Designing an antibody against a DNA ligase

The site on this DNA ligase mixes two kinds of chemistry. Its largely helical surface carries aliphatic and aromatic side chains, which favor being buried, alongside arginines and acidic residues, which need water or a polar partner. A binder has to cover the first kind while accommodating the second.

Target sequence: MNRDLAYALIERRRRQILVHSILYYKLDRPLIADHVYDKWAQELIRLQTDYPDIAAHVGYHDEAFQSFTSSTGFDLPLDDPAANRVARDLLTYSERTTK

Starting antibody variable domains: VH: QVQLVQSGAEVKKPGSSVKVSCKASGGTGNDSAISWVRQAPGQGLEWMGWILDFFLFKNYAQKFQGRVIITADESSNTAYMELNSLKSEDTAVYYCAKPDSSDDDSYFGDMRSPLAIWGQGTMVTVSS VL: DIVLTQTPLSLPVSLGDQASISCRSSQSLLDSDEGNQPHWYLQKPGQSPKLLIYKASNRASGVPDRFSGSGSGTDFTLKISRVEAEDLGVYFCSQTDISSDDTFGAGTKLELK

Backbone model:
Amino acid sequence: MNRDLAYALIERRRRQILVHSILYYKLDRPLIADHVYDKWAQELIRLQTDYPDIAAHVGYHDEAFQSFTSSTGFDLPLDDPAANRVARDLLTYSERTTK
Amino acid sequence: QVQLVQSGAEVKKPGSSVKVSCKASGGTGNDSAISWVRQAPGQGLEWMGWILDFFLFKNYAQKFQGRVIITADESSNTAYMELNSLKSEDTAVYYCAKPDSSDDDSYFGDMRSPLAIWGQGTMVTVSS
Amino acid sequence: DIVLTQTPLSLPVSLGDQASISCRSSQSLLDSDEGNQPHWYLQKPGQSPKLLIYKASNRASGVPDRFSGSGSGTDFTLKISRVEAEDLGVYFCSQTDISSDDTFGAGTKLELK
Repeated sequence: MNRDLAYALIERRRRQILVHSILYYKLDRPLIADHVYDKWAQELIRLQTDYPDIAAHVGYHDEAFQSFTSSTGFDLPLDDPAANRVARDLLTYSERTTK
Repeated sequence: QVQLVQSGAEVKKPGSSVKVSCKASGGTGNDSAISWVRQAPGQGLEWMGWILDFFLFKNYAQKFQGRVIITADESSNTAYMELNSLKSEDTAVYYCAKPDSSDDDSYFGDMRSPLAIWGQGTMVTVSS
Repeated sequence: DIVLTQTPLSLPVSLGDQASISCRSSQSLLDSDEGNQPHWYLQKPGQSPKLLIYKASNRASGVPDRFSGSGSGTDFTLKISRVEAEDLGVYFCSQTDISSDDTFGAGTKLELK
């Protein structure tokens, strides 16, 4: 895999997983299917194993995500203010579009 | 810094459709919502909708519901806006715009963030 | 929809003047903790809009400190302490309340006398 693509994908997956872990574990309002979450989690774990130098360089919650060795986000920083704002906004948008 | 580059000007007949592309370069363009805003000649700005492909969400302005289709292609880092059943009053410059997502907490995935990065605009002229 | 009413629609100035542009919303806009306070854009002739002020009072990166924003509730103001030639153009306020469609004010044209 191209190293620039690995950087972008690690960052993307960390941000996706944190927001959806907040939705699932903190808010009890999942917006994606479990198998989608699990695929993203397994991909992130593989990428961080294959490109540990790139994972460290991404930086976004790196300490928490280096300990992310299963497909569960219970131990992630679920109190992150920005990720919580996004999670709650997604819920508001989801309710608005379902009318 | 991410730059948004739009497809070229188009001349269309009433009743046809237009599809405008918006490609991000210099970074990822689909990590935040891509908004579409139009401006008729000599007029103000009008929001059409946005897509947040990062979280598989999109929202259309009520005025355009049923006529607009906003999509994104992650592999090409490109968003698209298609407007159907064109009328002369759809003659406008069509912009794509997005938040600056270089700040990891303020604008990433935020659907209410200001539009810091704008494409160059695409003139669509609808005339018989 | 939330209507944003800008006044004046045209503001003739001399270079070096102070300028003040008003944006009034049809509904109270929530504070920055709820994320829907208005933003301000400048559009110069033939150019795309440029973000100046976000969340009522925060200057965007690279915006000179002669631009300031203020207000709360329904009444918001953009001020330019000393107008320069590069400041001429059309100013738009906007709102992004997640419970409604995004809207823009009609614009205020800042132009030379």

All structures here are computed, and every verdict on binding rests on an assessment of those predicted interfaces, with nothing measured. Residues are numbered sequentially along each chain, without a standard antibody scheme. H: and L: mark the heavy and light chains, and residues with no prefix belong to the target.

At the start, CDR-H2 lays H:Phe54, H:Phe55 and H:Phe57 across a surface running from Arg12 to Ser94. CDR-H3 reaches Arg15, Arg85 and Asp89, while CDR-L3 meets Asp89, Thr92 and Arg96.

1. What happens with glutamate in place of H:Asp53 and tryptophan in place of H:Phe57, both in CDR-H2? The pair comes out about level with the starting design in the prediction. Position 53 only grazes Arg12 with either acid. Tryptophan keeps the phenylalanine's packing against Leu90, Tyr93 and Ser94 but loses Leu31, and H:Asn30 loses its hydrogen bond to Arg12. The larger ring appears to find no extra use here, and neither mutation is kept.

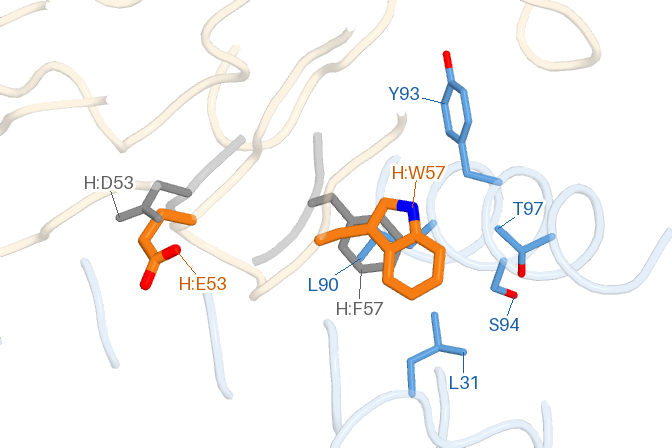
Tryptophan in place of H:Phe57 and glutamate in place of H:Asp53, with target Leu31, Leu90, Tyr93 and Ser94; old side chains are gray, new ones orange and target residues blue. Each close-up shows one of several predicted models, with close polar atoms joined by dashes; the discussion ignores those that don't recur across predictions.

2. How does tyrosine in place of H:Asp105, in CDR-H3, fare? By the model, binding is about as likely as before. The aspartate merely brushes Ala82 and Arg85, and the tyrosine makes no lasting contact. An aromatic ring presumably has little to offer without a surface to lie on, and the aspartate stays.

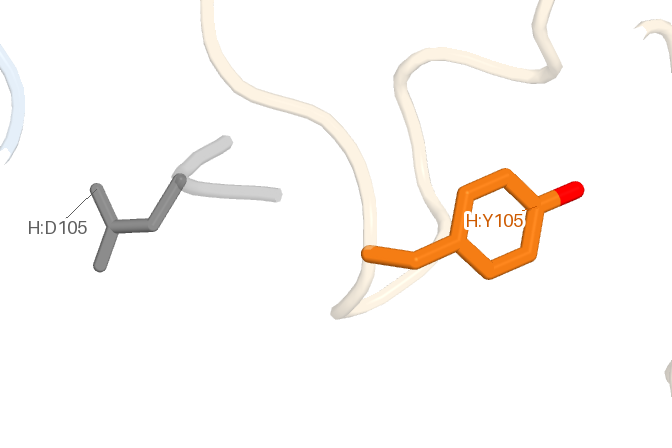
Tyrosine in place of H:Asp105, with the old binder overlaid on the new pose and no target residue near enough to draw.

3. What comes of threonine in place of L:Ser99, in CDR-L3? The prediction is essentially unchanged. Both small hydroxyl residues sit at the fringe of Arg96, and the added methyl group picks up nothing. The starting design remains the best design so far.

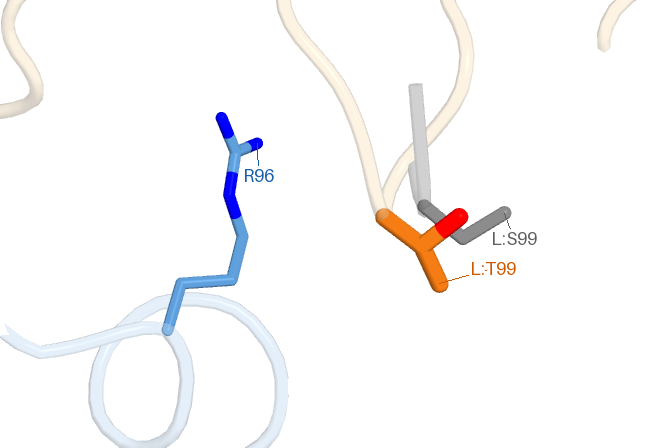
Threonine in place of L:Ser99, beside target Arg96.

4. What is the effect of alanine in place of H:Ser106, in CDR-H3? It comes out neither ahead nor behind in the prediction. The serine's faint contact with Arg85 disappears, which suggests that its hydroxyl contributes little. The mutation is set aside.

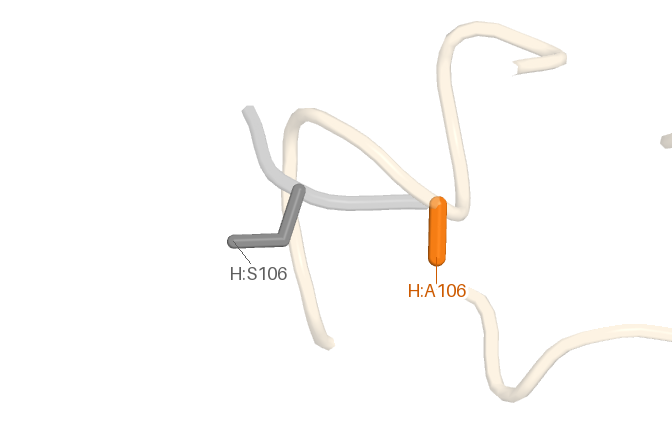
Alanine in place of H:Ser106, with the old binder overlaid on the new pose and no target residue within drawing range.

5. What happens with phenylalanine in place of H:Asn59, in CDR-H2? This design comes out far ahead in the prediction. Asparagine packs only against Tyr93, whereas phenylalanine covers Tyr93, Arg96 and Thr97. A flat, nonpolar ring suits both a neighboring aromatic and the long stem of an arginine, so broader burial is the likely explanation. Elsewhere, H:Met111 gains packing on Val86 and H:Asn30 loses its hydrogen bond to Arg12. H:Phe59 is carried forward.

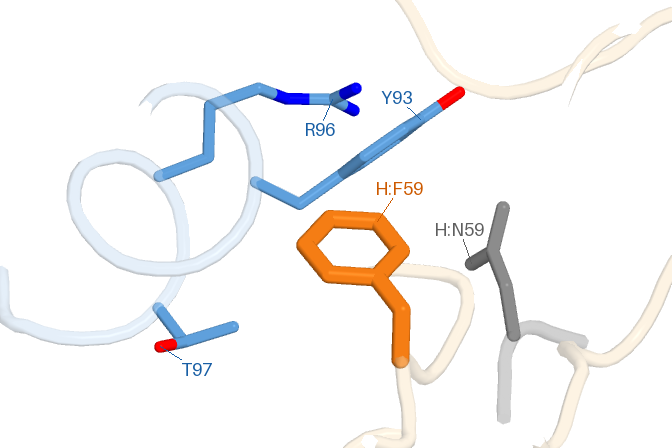
Phenylalanine in place of H:Asn59, with target Tyr93, Arg96 and Thr97.

6. How does glycine in place of L:Ser99 fare? By the model, it is more likely to bind than the best design so far. The serine hardly reaches Arg96, but the glycine hydrogen-bonds to it through the backbone, while L:Ile98 gives up its own backbone bond to that arginine. H:Ser106 also loses a backbone bond to Arg85, and H:Arg112 comes close to Arg85's like charge. The contacts alone do not show a clear gain, but glycine's flexibility may let the loop settle more comfortably against Arg96. L:Gly99 joins H:Phe59.

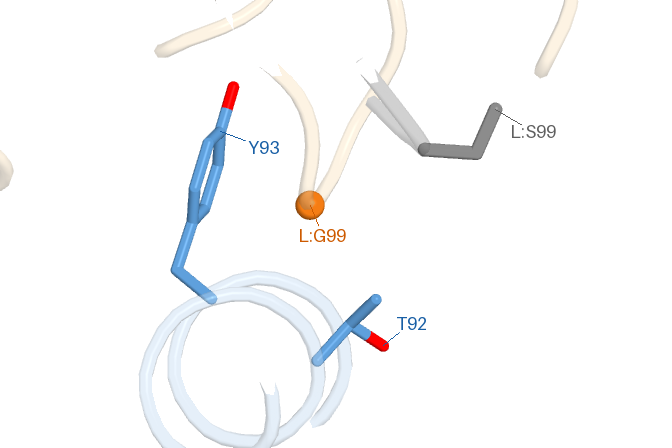
Glycine in place of L:Ser99, with target Thr92 and Tyr93 and the old binder overlaid on the new pose.

7. What comes of glycine in place of H:Phe108, in CDR-H3? The predicted standing hardly moves. The ring's packing on Glu11 and Arg15 vanishes, and H:Met111 leaves Val86, Asp89 and Leu90. However, H:Tyr107 now packs on Arg15, so a neighboring ring may be making up part of the loss. The phenylalanine is retained.

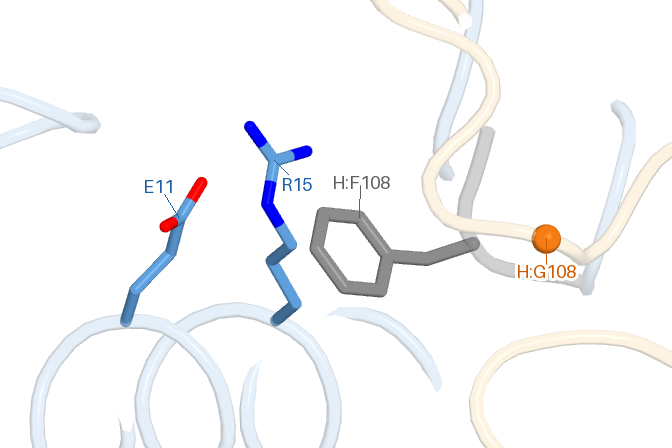
Glycine in place of H:Phe108, near target Glu11 and Arg15.

8. What is the effect of aspartate in place of L:Gly99? The design falls behind in the prediction. Although an acid might be expected to pair with Arg96, it only skims that residue and Thr92. The backbone bond to Arg96 passes back to L:Ile98, as with serine, and framework residue H:Glu74 stops packing on Arg12. Adding a side chain seems to undo the arrangement that glycine permits, with no salt bridge in return. Glycine stays.

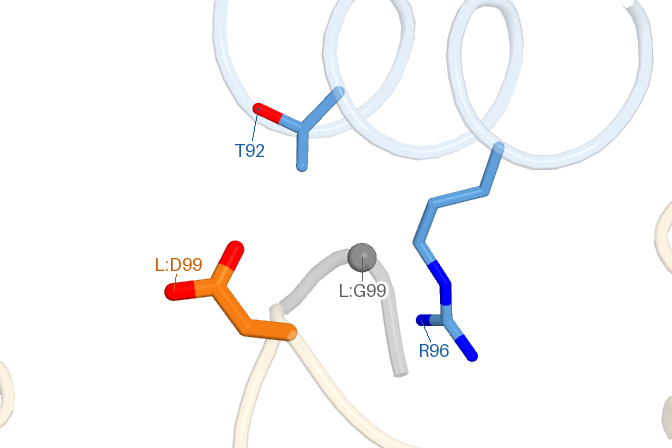
Aspartate in place of L:Gly99, with target Thr92 and Arg96 and the old binder overlaid on the new pose.

9. How does valine in place of H:Gly109, in CDR-H3, fare? It is about as likely to bind, by the model, as the best design so far. Either residue has only glancing contact with Val86. Around it, H:Tyr107 gains Arg15 and H:Phe108 gains Ala82, while H:Met111 loses Val86, Asp89 and Leu90. The loop appears to trade one set of contacts for another of similar worth, and the mutation is not adopted in this round.

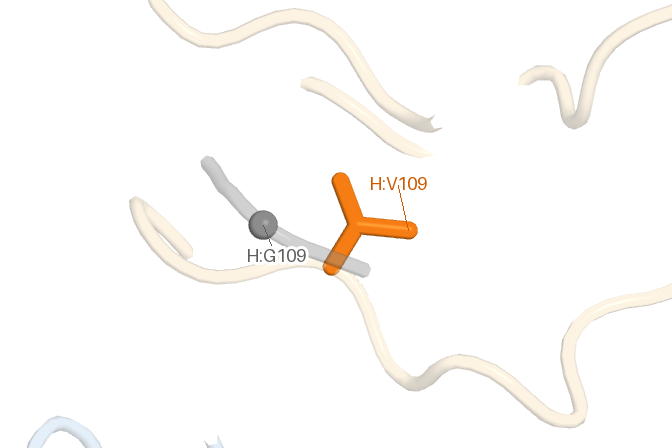
Valine in place of H:Gly109, with the old binder overlaid on the new pose and no target residue close enough to show.

10. What happens with tyrosine in place of H:Phe59 and arginine in place of L:Gly99? Together they are less likely to bind, by the model. Tyrosine still packs on Tyr93 and Arg96 and adds a hydrogen bond to Arg96, but loses Thr97. The new arginine makes only marginal contact with Arg96, which has the same charge. As in round 8, the backbone bond reverts to L:Ile98 and H:Glu74 stops packing on Arg12. That resemblance casts suspicion on the loss of glycine, although the two mutations cannot be separated. Both are dropped.

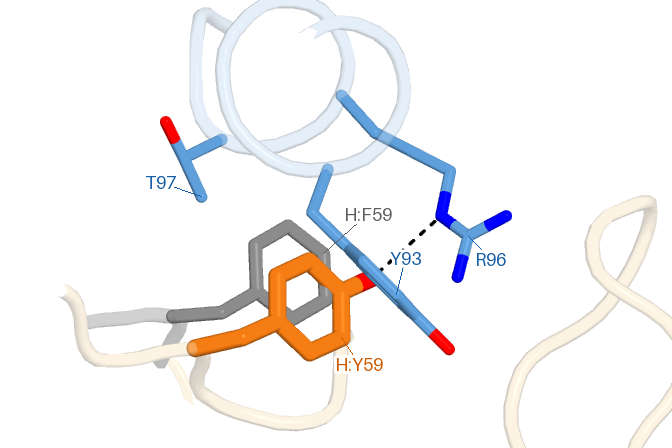
Tyrosine in place of H:Phe59, with target Tyr93, Arg96 and Thr97.

11. What comes of proline in place of L:Ser100, in CDR-L3? It comes out behind in the prediction. Serine lightly touches Tyr93 and Arg96, proline reaches only Arg96, and L:Asp97 gains a backbone hydrogen bond to Tyr93. These small shifts do not explain the decline. Proline restricts the backbone and lacks an amide hydrogen, which may suit this turn poorly. Serine is kept.

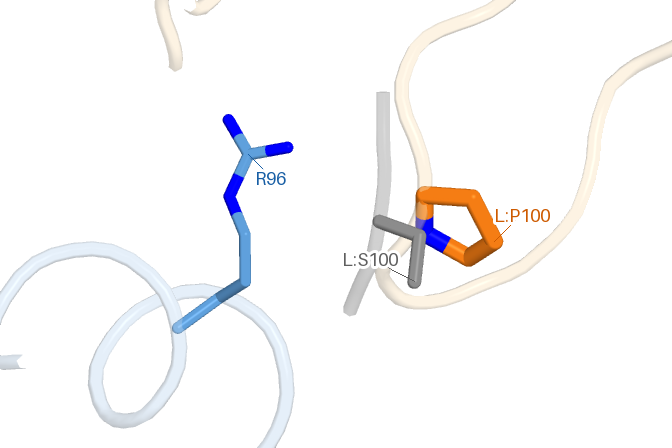
Proline in place of L:Ser100, beside target Arg96.

12. What is the effect of isoleucine in place of H:Leu52, in CDR-H2, with threonine in place of L:Ser100? The model rates this pair as less likely to bind. Position 52 still grazes Leu90 and position 100 still grazes Tyr93 and Arg96, so the contacts offer no explanation. Both new residues branch next to the backbone and could constrain their loops, but neither can be singled out. The best design so far stands.

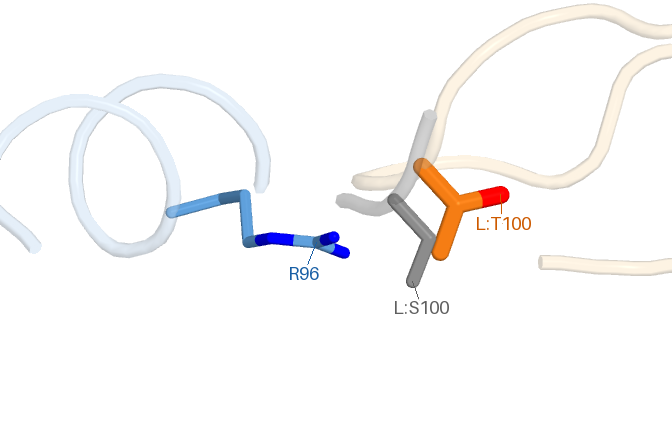
Threonine in place of L:Ser100, near target Arg96.

13. How does leucine in place of H:Phe54, in CDR-H2, fare with valine in place of H:Gly109? The combination comes out ahead in the prediction. Leucine keeps the packing on Arg12 and Gln16 and the backbone bond to Gln16, but lets go of Arg15. H:Tyr107 makes a backbone hydrogen bond to Arg15 and packs on Glu11, and H:Asp53 forms a salt bridge with Arg12. Valine has no stable target contact, and H:Met111 loses the same packing as in round 9. Since valine alone changes little there, leucine is the likelier source of the gain, possibly with the valine's help. A smaller side chain may leave its neighbors room to reach the two arginines. Both mutations are carried forward.

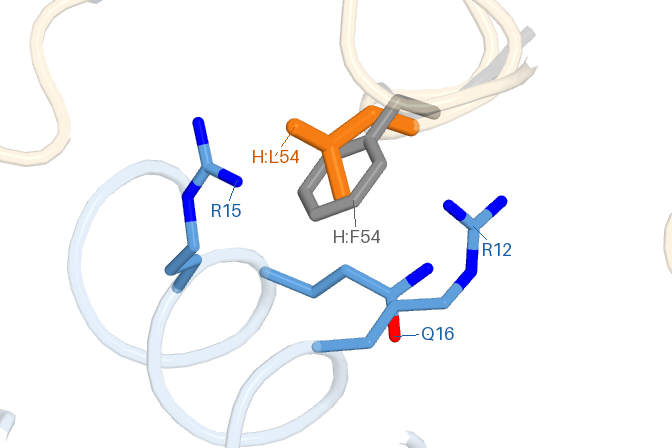
Leucine in place of H:Phe54, with target Arg12, Arg15 and Gln16.

14. What happens with tryptophan in place of H:Leu56, in CDR-H2, and histidine in place of H:Tyr107, in CDR-H3? The result is roughly a tie in the prediction. Tryptophan adds Val36 to the leucine's contacts with Ile32 and Trp40. Histidine exchanges packing on Glu11 for a hydrogen bond, while keeping the backbone bond to Arg15 and the packing on Arg15 and the target's Tyr60. Both positions may be tolerant, or the effects may cancel. Neither mutation is kept.

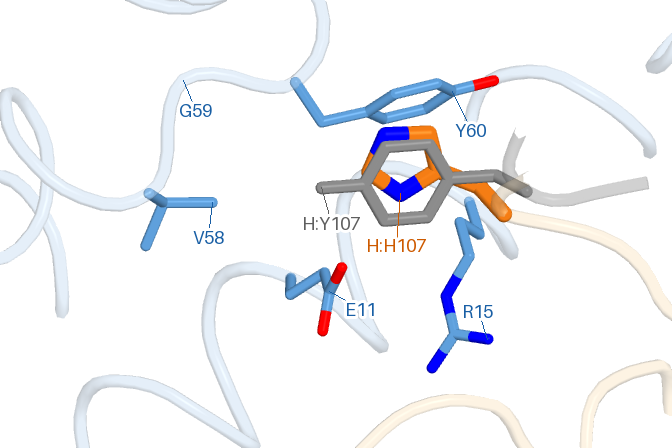
Histidine in place of H:Tyr107, with target Glu11, Arg15, Val58, Gly59 and Tyr60.

15. What comes of tryptophan in place of H:Leu54? By the model, this design is far less likely to bind. The indole keeps the Arg12 packing and the backbone bond to Gln16, but no longer packs on Gln16. H:Phe55 also loses its packing on His20, and H:Gln62 its packing on Arg96. With leucine apparently preferred to phenylalanine, and tryptophan well behind leucine, the likely lesson is that bulk here keeps CDR-H2 from seating against the helix. Leucine stays.

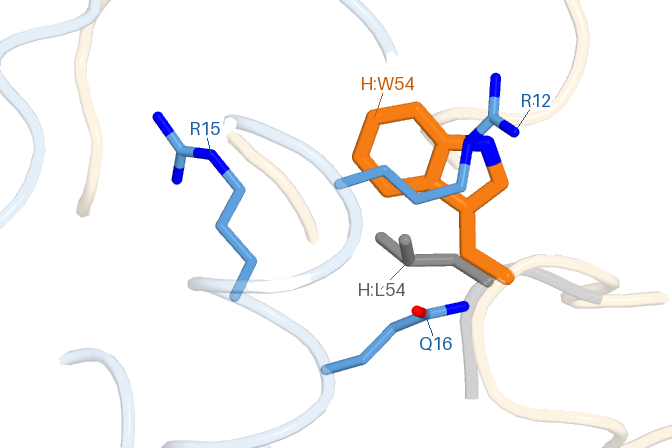
Tryptophan in place of H:Leu54, with target Arg12, Arg15 and Gln16.

16. What is the effect of methionine in place of H:Leu56? Predicted binding stays about the same. Methionine keeps Trp40 and swaps Ile32 for Val36. This nonpolar patch seems to accept hydrophobic side chains of several shapes, and the leucine is retained.

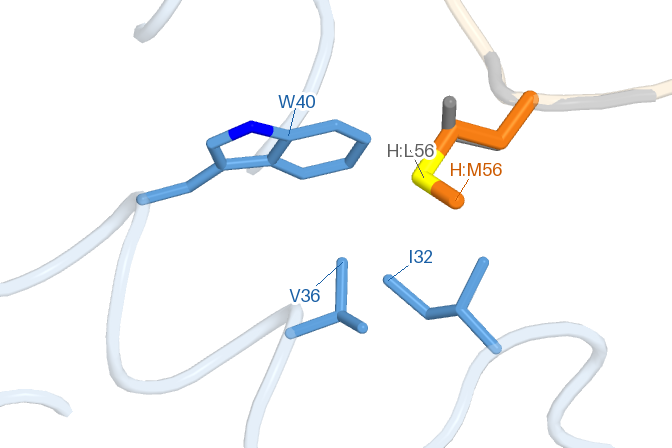
Methionine in place of H:Leu56, with target Ile32, Val36 and Trp40.

The best design overall is that of round 13, carrying H:Leu54, H:Phe59, H:Val109 and L:Gly99. It comes out far ahead of the start in the prediction, and its interface is modelled with confidence.

Final sequences: VH: QVQLVQSGAEVKKPGSSVKVSCKASGGTGNDSAISWVRQAPGQGLEWMGWILDLFLFKFYAQKFQGRVIITADESSNTAYMELNSLKSEDTAVYYCAKPDSSDDDSYFVDMRSPLAIWGQGTMVTVSS VL: DIVLTQTPLSLPVSLGDQASISCRSSQSLLDSDEGNQPHWYLQKPGQSPKLLIYKASNRASGVPDRFSGSGSGTDFTLKISRVEAEDLGVYFCSQTDIGSDDTFGAGTKLELK

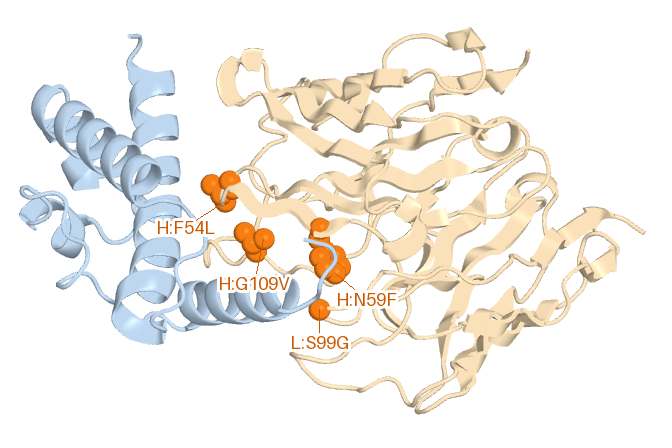
The final complex, with the target pale blue, the binder pale orange and the side chains that differ from the start as orange spheres.

For this target, the predictions favor a hydrophobic CDR-H2 with side chains sized to their places. The clearest preference is for phenylalanine at H:59, against Tyr93 and Arg96, followed by a medium aliphatic residue at H:54, against Arg12 and Gln16. Between them, H:Phe55 covers Val19, His20, Val86 and Leu90, H:Phe57 covers Leu31, Leu90, Tyr93 and Ser94, and H:56 accepts several nonpolar residues against Trp40. Acids pair with the surrounding arginines in the final model: H:Asp53 with Arg12, H:Glu74 with Arg12 and Arg13, L:Glu34 with Arg85, and L:Asp101 with Arg96. CDR-H3 looks more forgiving, with a ring at H:107 lying against Arg15.

In CDR-L3, the predictions favor glycine at L:99 and keeping serine at L:100. They argue against charged side chains at L:99, proline at L:100 and, most strongly, tryptophan at H:54.